Client: What is the target, and where does the binder sit on it?

Consultant: It is a bacterial GNAT family acetyltransferase, possibly a single domain of the protein. The site combines a helical face near its N-terminus with a neighbouring strand and loop. The structures and effects I describe come from a model, so they are plausible predictions that no measurement has verified.

Client: The binder is a nanobody, and both chains are numbered sequentially.

Target: MEIRDVTSADIPAAVILWSRVGLTRPWNPPETDLQRALDGPTSTVLGAFDGERGLVGTAMVGHDGHRGWIYYLAVDSGHRSTGLGRQLMAAAETWLRAEGAVKVQLMIRSGNDAVLGFYDHLGYEDSDVQVRSKWLDR

Starting nanobody: QVQLQESGGGLVQAGGSLRLSCAASAASFSIQLMGWYRQAPGKERAAAAAAAKDGLTYAADSVKGRFTISRDNAKNTVYLQMNSLKPEDTAVYYCAAVVYTDKGRDYWGQGTQVTVSS

Predicted structure:
Amino acid sequence: MEIRDVTSADIPAAVILWSRVGLTRPWNPPETDLQRALDGPTSTVLGAFDGERGLVGTAMVGHDGHRGWIYYLAVDSGHRSTGLGRQLMAAAETWLRAEGAVKVQLMIRSGNDAVLGFYDHLGYEDSDVQVRSKWLDR
Amino acid sequence: QVQLQESGGGLVQAGGSLRLSCAASAASFSIQLMGWYRQAPGKERAAAAAAAKDGLTYAADSVKGRFTISRDNAKNTVYLQMNSLKPEDTAVYYCAAVVYTDKGRDYWGQGTQVTVSS
């Protein structure tokens, strides 16, 4: 298992993986998000590459001058409970430390109790905040 | 080492069709992803379409409904049917393949020119 930055050549594989694991939505164009993360000076997308299955995991990671953020944490269904999610999170945290970030945040869908336990074991805590949203293109 | 051979490019009028093919050096390599990127004059290379070994496909929004990708795993060959071509589809189309048994190397063809006249 090799963890490295994805490249533009890896975009189709990443979008296919995200589709397999249910992370894509018609109103959110994932390839635009991915390309912006790769092109941006404060972000990247990490990929986990299996010699037989190819791209089997991702983590999009970046910072905005205040906090680090992780999005698009994806693990192929055949690699669940293998520690791959933990390895991707550790790589994202290492990348953020090298960028000078001191705190990282992420968002979890309501009602996903299984994923809360995963992040709890990694030391992630409830931030005791609400996230409010507004569409800027409407 | 994987070598990719593209064919099927050329000059076509708007509204026309072309079919690209890309054959990988046939043999013992397991190729997880094959597809096409395209680079228009003065633009960055961008993904057009790709097919995974398991049958899942990717198509960029700009070509969905017009381009159809298919893959023959036994021949390590991928085909791109391009219909309803527009002048903005004019580009060099590069075949790409990812071979993860070769430490995740990306392989690229030499490119084939597609020119769509208005």

How do they meet?

Consultant: On the target's helical face, the binder's framework Y37 hydrogen-bonds to the backbone of A9. In CDR2, Y58 lies over the target's P12, V15, I16 and E31, and D54 forms a salt bridge with R20. CDR3 reaches the strand and loop, where Y100 rests against the target's F49, G51 and G54.

Client: What does D106Y in the binder's CDR3 do?

Consultant: Predicted binding is much stronger, and this variant becomes the running best. D106 has no steady contact, whereas the tyrosine lies against the target's A9 and hydrogen-bonds to its backbone and to D10. The ring probably buries the small alanine, and removing an acid near D10 may help too.

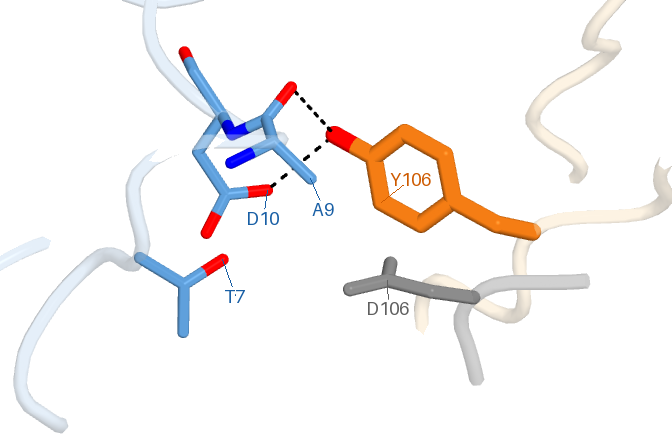
D106Y beside the target's T7, A9 and D10, with the old side chain gray, the new one orange and target residues blue. The close-ups each come from a single predicted structure, whose polar contacts are dashed; the text goes by what most predictions agree on, which may be fewer bonds.

Client: And L56I, in CDR2?

Consultant: Computed binding is essentially unchanged, so we keep leucine. Both side chains rest against the target's I16 and R20, suggesting that the branch position matters little here.

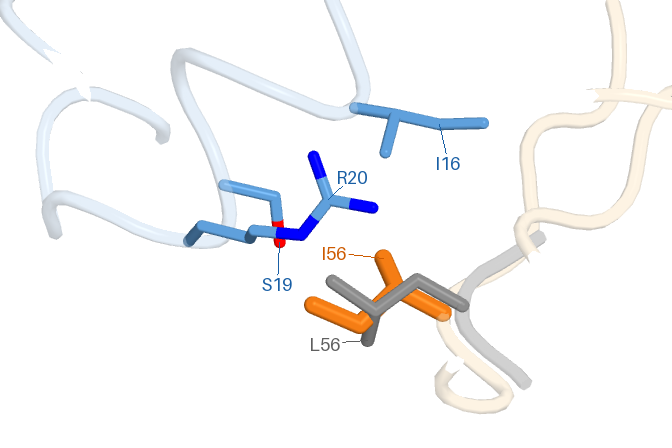
L56I with the target's I16, S19 and R20.

Client: How does T101G/Y106K fare?

Consultant: It is far less likely to bind, by the model, which cannot place it reliably. In the running best, T101 makes a backbone hydrogen bond with the target's G51 and touches E52, while Y106 covers A9. Glycine could loosen CDR3, and lysine lacks the ring, but the mutations' effects cannot be separated.

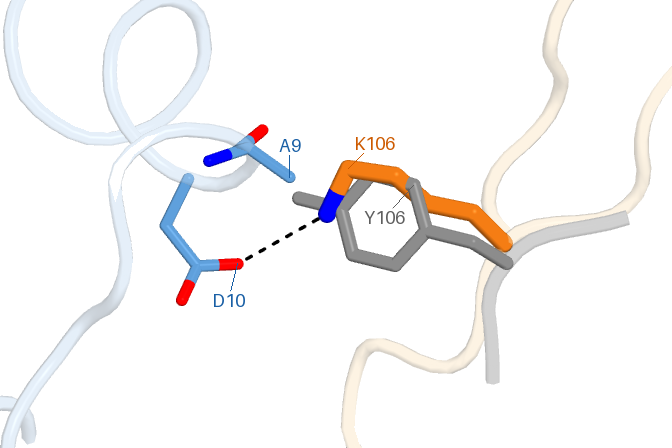
Y106K with the target's A9 and D10.

Client: What about A50V/D54S in CDR2?

Consultant: That pair is expected to hurt badly, and its position on the target becomes uncertain. The binder's A50 sits against P12, where valine may be too bulky. Serine at 54 cannot supply the charge that pairs with the target's R20. Either mutation could be responsible.

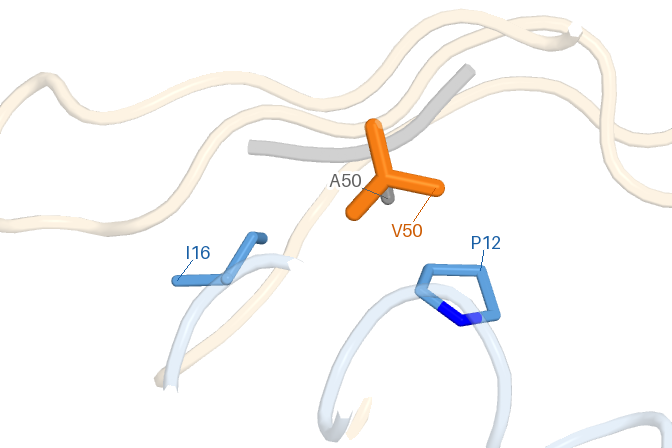
A50V with the target's P12 and I16.

Client: What happens with L56S/D102G?

Consultant: Computed binding goes down. S56 hydrogen-bonds to the target's R20 but gives up leucine's packing on I16 and R20, and the binder's A52 also loses I16. In CDR3, D102 has no steady contact, and glycine there only grazes the target's E2 and G51. Lost packing or a floppier loop could be the cost.

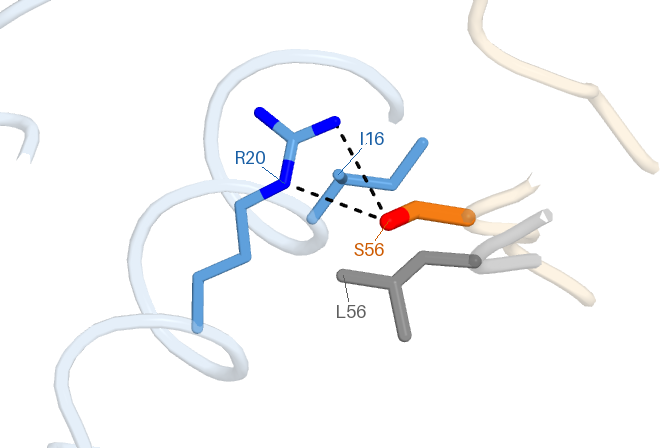
L56S with the target's I16 and R20.

Client: And D54K/Y58F/Y100F?

Consultant: This variant underperforms severely in silico, with no dependable binding pose. Lysine replaces the acid paired with the target's R20, which should turn attraction into repulsion. The phenylalanines remove hydroxyls from Y58, on the helical face, and Y100, by the target's F49. Charge reversal is a natural suspect, but it is not isolated.

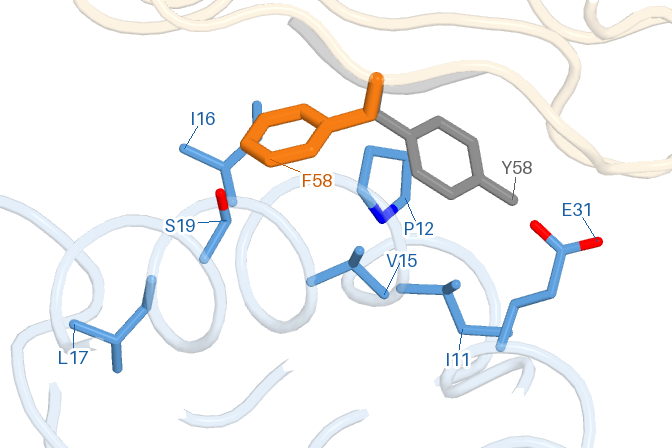
Y58F, laid onto the earlier design's pose, with the target's I11, P12, V15, I16 and E31.

Client: How about Q32N/L56D/R105K?

Consultant: It outperforms the running best in silico and takes its place. D56 still lies against the target's I16 and R20 and adds a salt bridge to R20, alongside D54. In CDR1, Q32 only brushes the target's E52, whereas N32 hydrogen-bonds to its backbone. Position 105 has no steady contact either way.

Elsewhere, the binder's Y100 gains contact with G51, while L33, A52 and Y58 lose their packing on A13, I16 and E31, respectively. The new polar bonds plausibly outweigh those losses, though the credit belongs to the set.

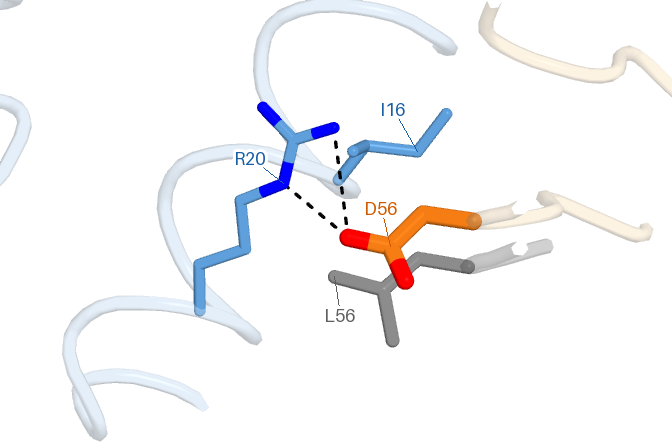
L56D with the target's I16 and R20.

Client: What does Y58L do?

Consultant: Predicted binding is far weaker, and the model finds no convincing placement. Y58 spreads across the target's P12, V15 and I16. Leucine is hydrophobic too, so I infer that this patch needs tyrosine's breadth, its reach or its hydroxyl.

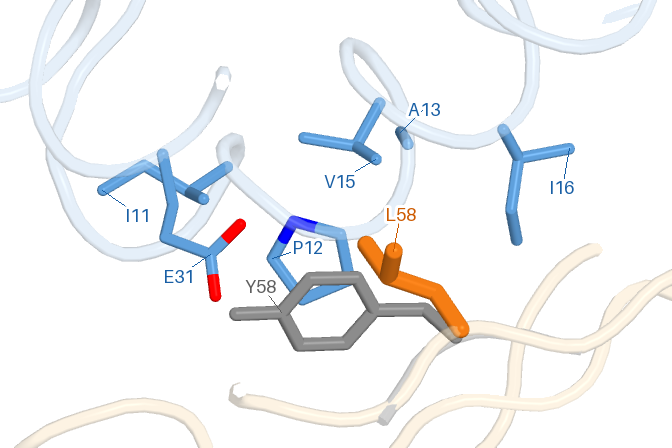
Y58L, laid onto the earlier design's pose, with the target's P12, V15, I16 and E31.

Client: And A52Y/T101G?

Consultant: Computed binding falls sharply. A52 hardly reaches the target's I16 and R20, while tyrosine lies against A13 and I16. G101 keeps the backbone bond to G51 but loses threonine's packing on G51 and E52, and the binder's N32 shifts its bond from the backbone of E52 to that of R53. Crowding or loop flexibility might outweigh the added contact.

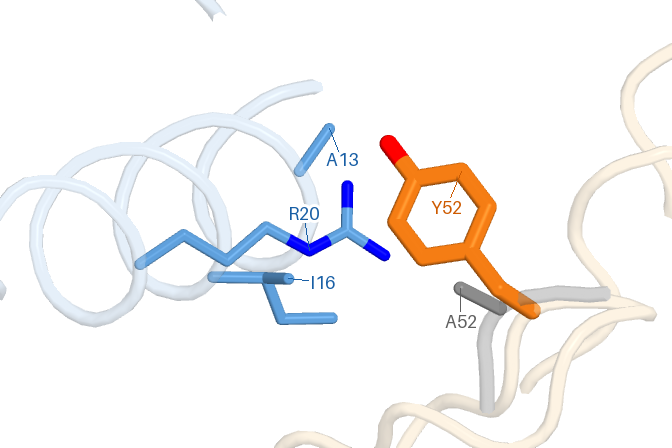
A52Y with the target's A13, I16 and R20.

Client: What about Y100L, in CDR3?

Consultant: By the model, it is much less likely to bind, and no trustworthy pose emerges. Y100 covers the target's F49, G51 and G54. Glycines leave backbone exposed for a flat ring to lie on, and in this setting leucine seems unable to replace it.

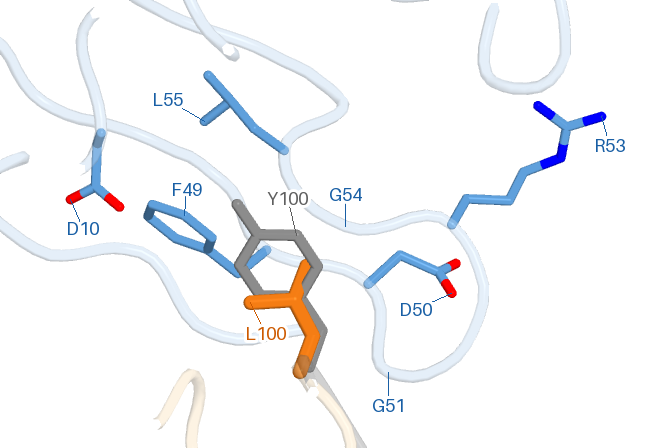
Y100L with the target's F49, G51, R53 and G54.

Client: And the combination A52Y/Y100L?

Consultant: It also underperforms heavily in silico. Y52 contacts the target's A13, I16 and R20, while L100 lies against E52 and R53, away from tyrosine's place on F49. The binder's N32 loses its bond to E52. Extra bulk on the helix apparently does not compensate for the changed CDR3.

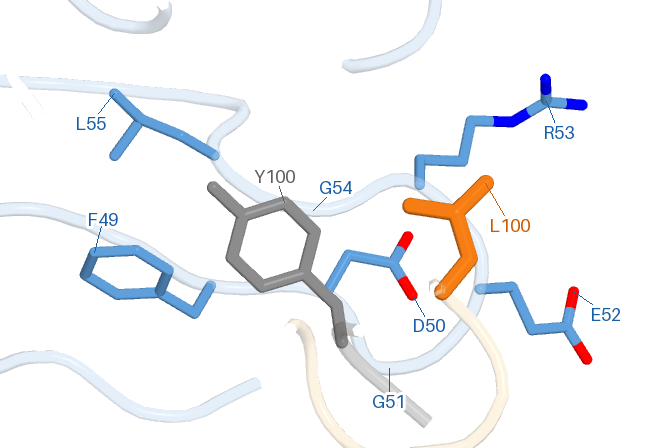
Y100L with the target's F49, G51, E52, R53 and G54.

Client: How does Y58W/Y106A do?

Consultant: Predicted binding is considerably weaker. W58 keeps the target's P12, V15 and I16 covered and reaches E31. A106, however, scarcely meets A9 and loses tyrosine's hydrogen bonds to A9 and D10. That loss is the likelier cause, although tryptophan's own effect is unknown.

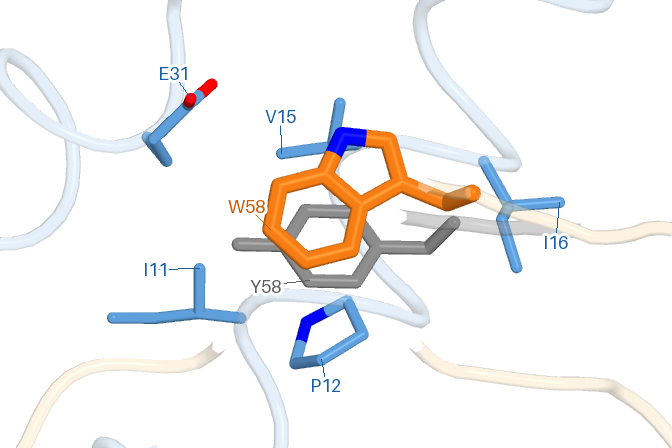
Y58W with the target's P12, V15, I16 and E31.

Client: What happens with Y106R?

Consultant: It is expected to hurt greatly, and the model cannot settle on a pose. Arginine could in principle pair with the target's D10, but it gives up tyrosine's fit over A9. Opposite charge alone does not seem to be enough.

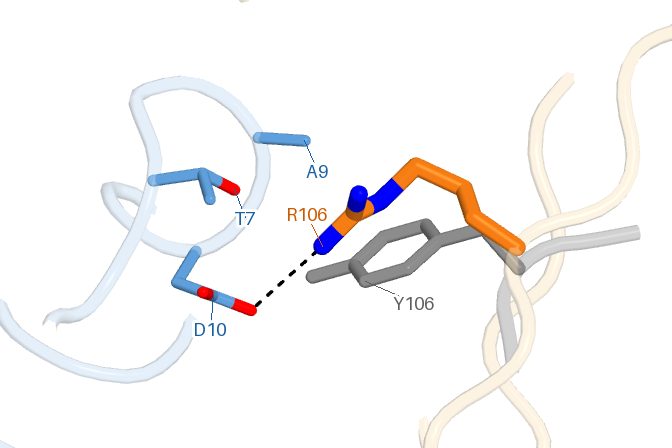
Y106R with the target's T7, A9 and D10.

Client: And T101Q?

Consultant: Computed binding stays about level, so the running best stands. Glutamine loses threonine's packing on the target's G51 and E52 but keeps the backbone bond to G51, and the binder's Y100 picks up R53.

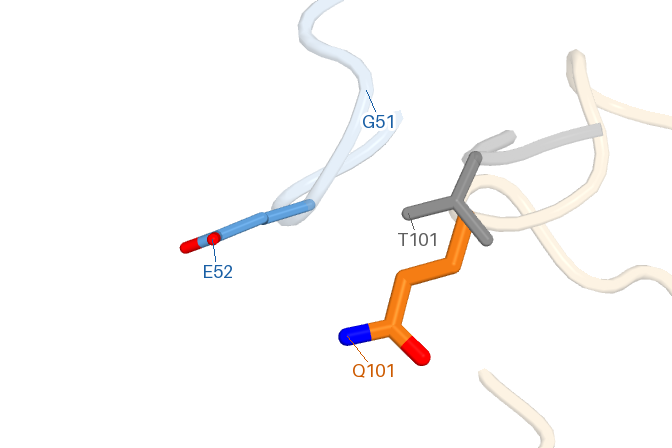
T101Q with the target's G51 and E52.

Client: What about T101S?

Consultant: Again the model sees no real difference, and threonine stays. The same packing goes and the backbone bond remains, while the binder's framework D61 gains contact with the target's P29. Threonine's packing looks dispensable, so if glycine hurts here, flexibility is a likelier reason.

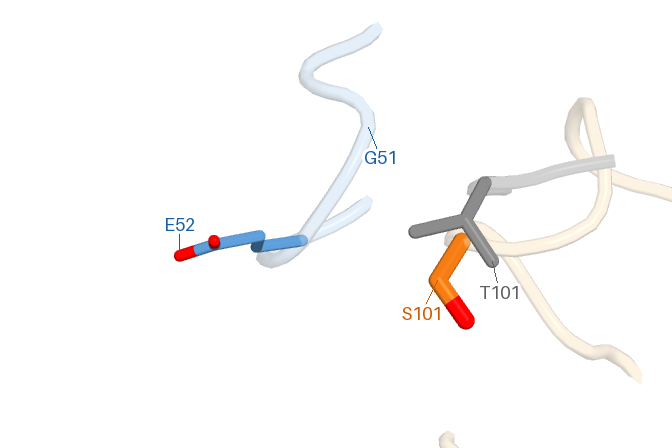
T101S with the target's G51 and E52.

Client: How does V98Y/Y100L fare?

Consultant: It is more likely to bind, by the model, and becomes the running best. V98 has no steady contact, and Y98 only skims the target's R4, F49 and G54. L100 lies against E52 and R53 in place of F49, G51 and G54. The binder's framework D61 and W108 gain contact with P29 and A9, respectively, while N32 loses its bond to E52.

Since Y100L alone is predicted to hurt badly, V98Y makes the difference in that background. It may partly fill the vacated space or reshape CDR3, but its light contacts do not fully explain the gain.

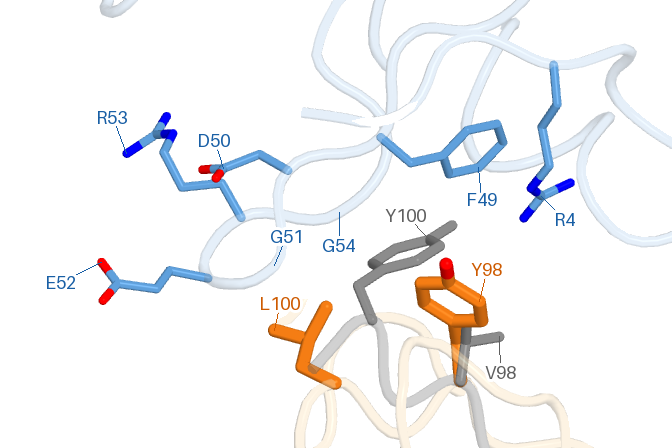
V98Y/Y100L with the target's R4, F49, E52, R53 and G54.

Client: And L33F, in CDR1?

Consultant: Computed binding goes down steeply. L33 sits at the fringe of the target's P12, A13 and I16, and phenylalanine presses on A13 and I16. The added contact does not explain the drop, though the ring may crowd its neighbours.

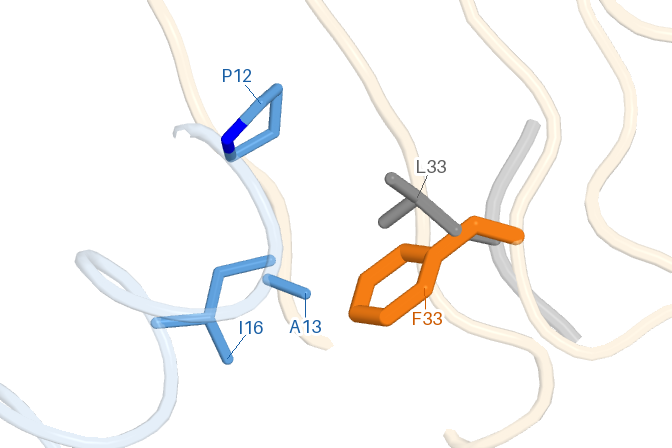
L33F with the target's P12, A13 and I16.

Client: Which design is best overall?

Consultant: The one carrying Q32N/L56D/V98Y/Y100L/R105K/D106Y. Its predicted binding is far stronger than the starting design's, and the model is confident about its interface.

Final nanobody: QVQLQESGGGLVQAGGSLRLSCAASAASFSINLMGWYRQAPGKERAAAAAAAKDGDTYAADSVKGRFTISRDNAKNTVYLQMNSLKPEDTAVYYCAAYVLTDKGKYYWGQGTQVTVSS

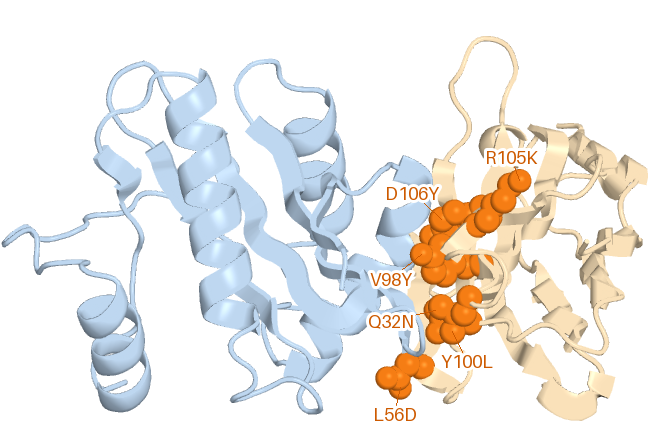
The final complex, with the target pale blue, the binder pale orange and side chains that differ from the start as orange spheres.

Client: So what does this target want from a binder?

Consultant: The predictions favor aromatic cover on its helical face. Tyrosine at binder position 106 packs and hydrogen-bonds at the target's A9 and D10, with Y37 and W108 also meeting A9. Y58 covers P12, V15 and I16, while the binder's small A47 and A50 sit against P12. Acids at binder positions 54 and 56 suit the target's R20, though neither is tested alone.

Near the target's F49, the predictions favor a CDR3 tyrosine, either at 100 or, better here, at 98 with leucine at 100. Position 101 accepts threonine, serine or glutamine.

They argue against arginine at 106, leucine at 58, phenylalanine at 33, and leucine at 100 without Y98. Valine at 50, tyrosine at 52, glycine at 101 and loss of the acid at 54 also deserve caution, although each is seen only alongside other mutations.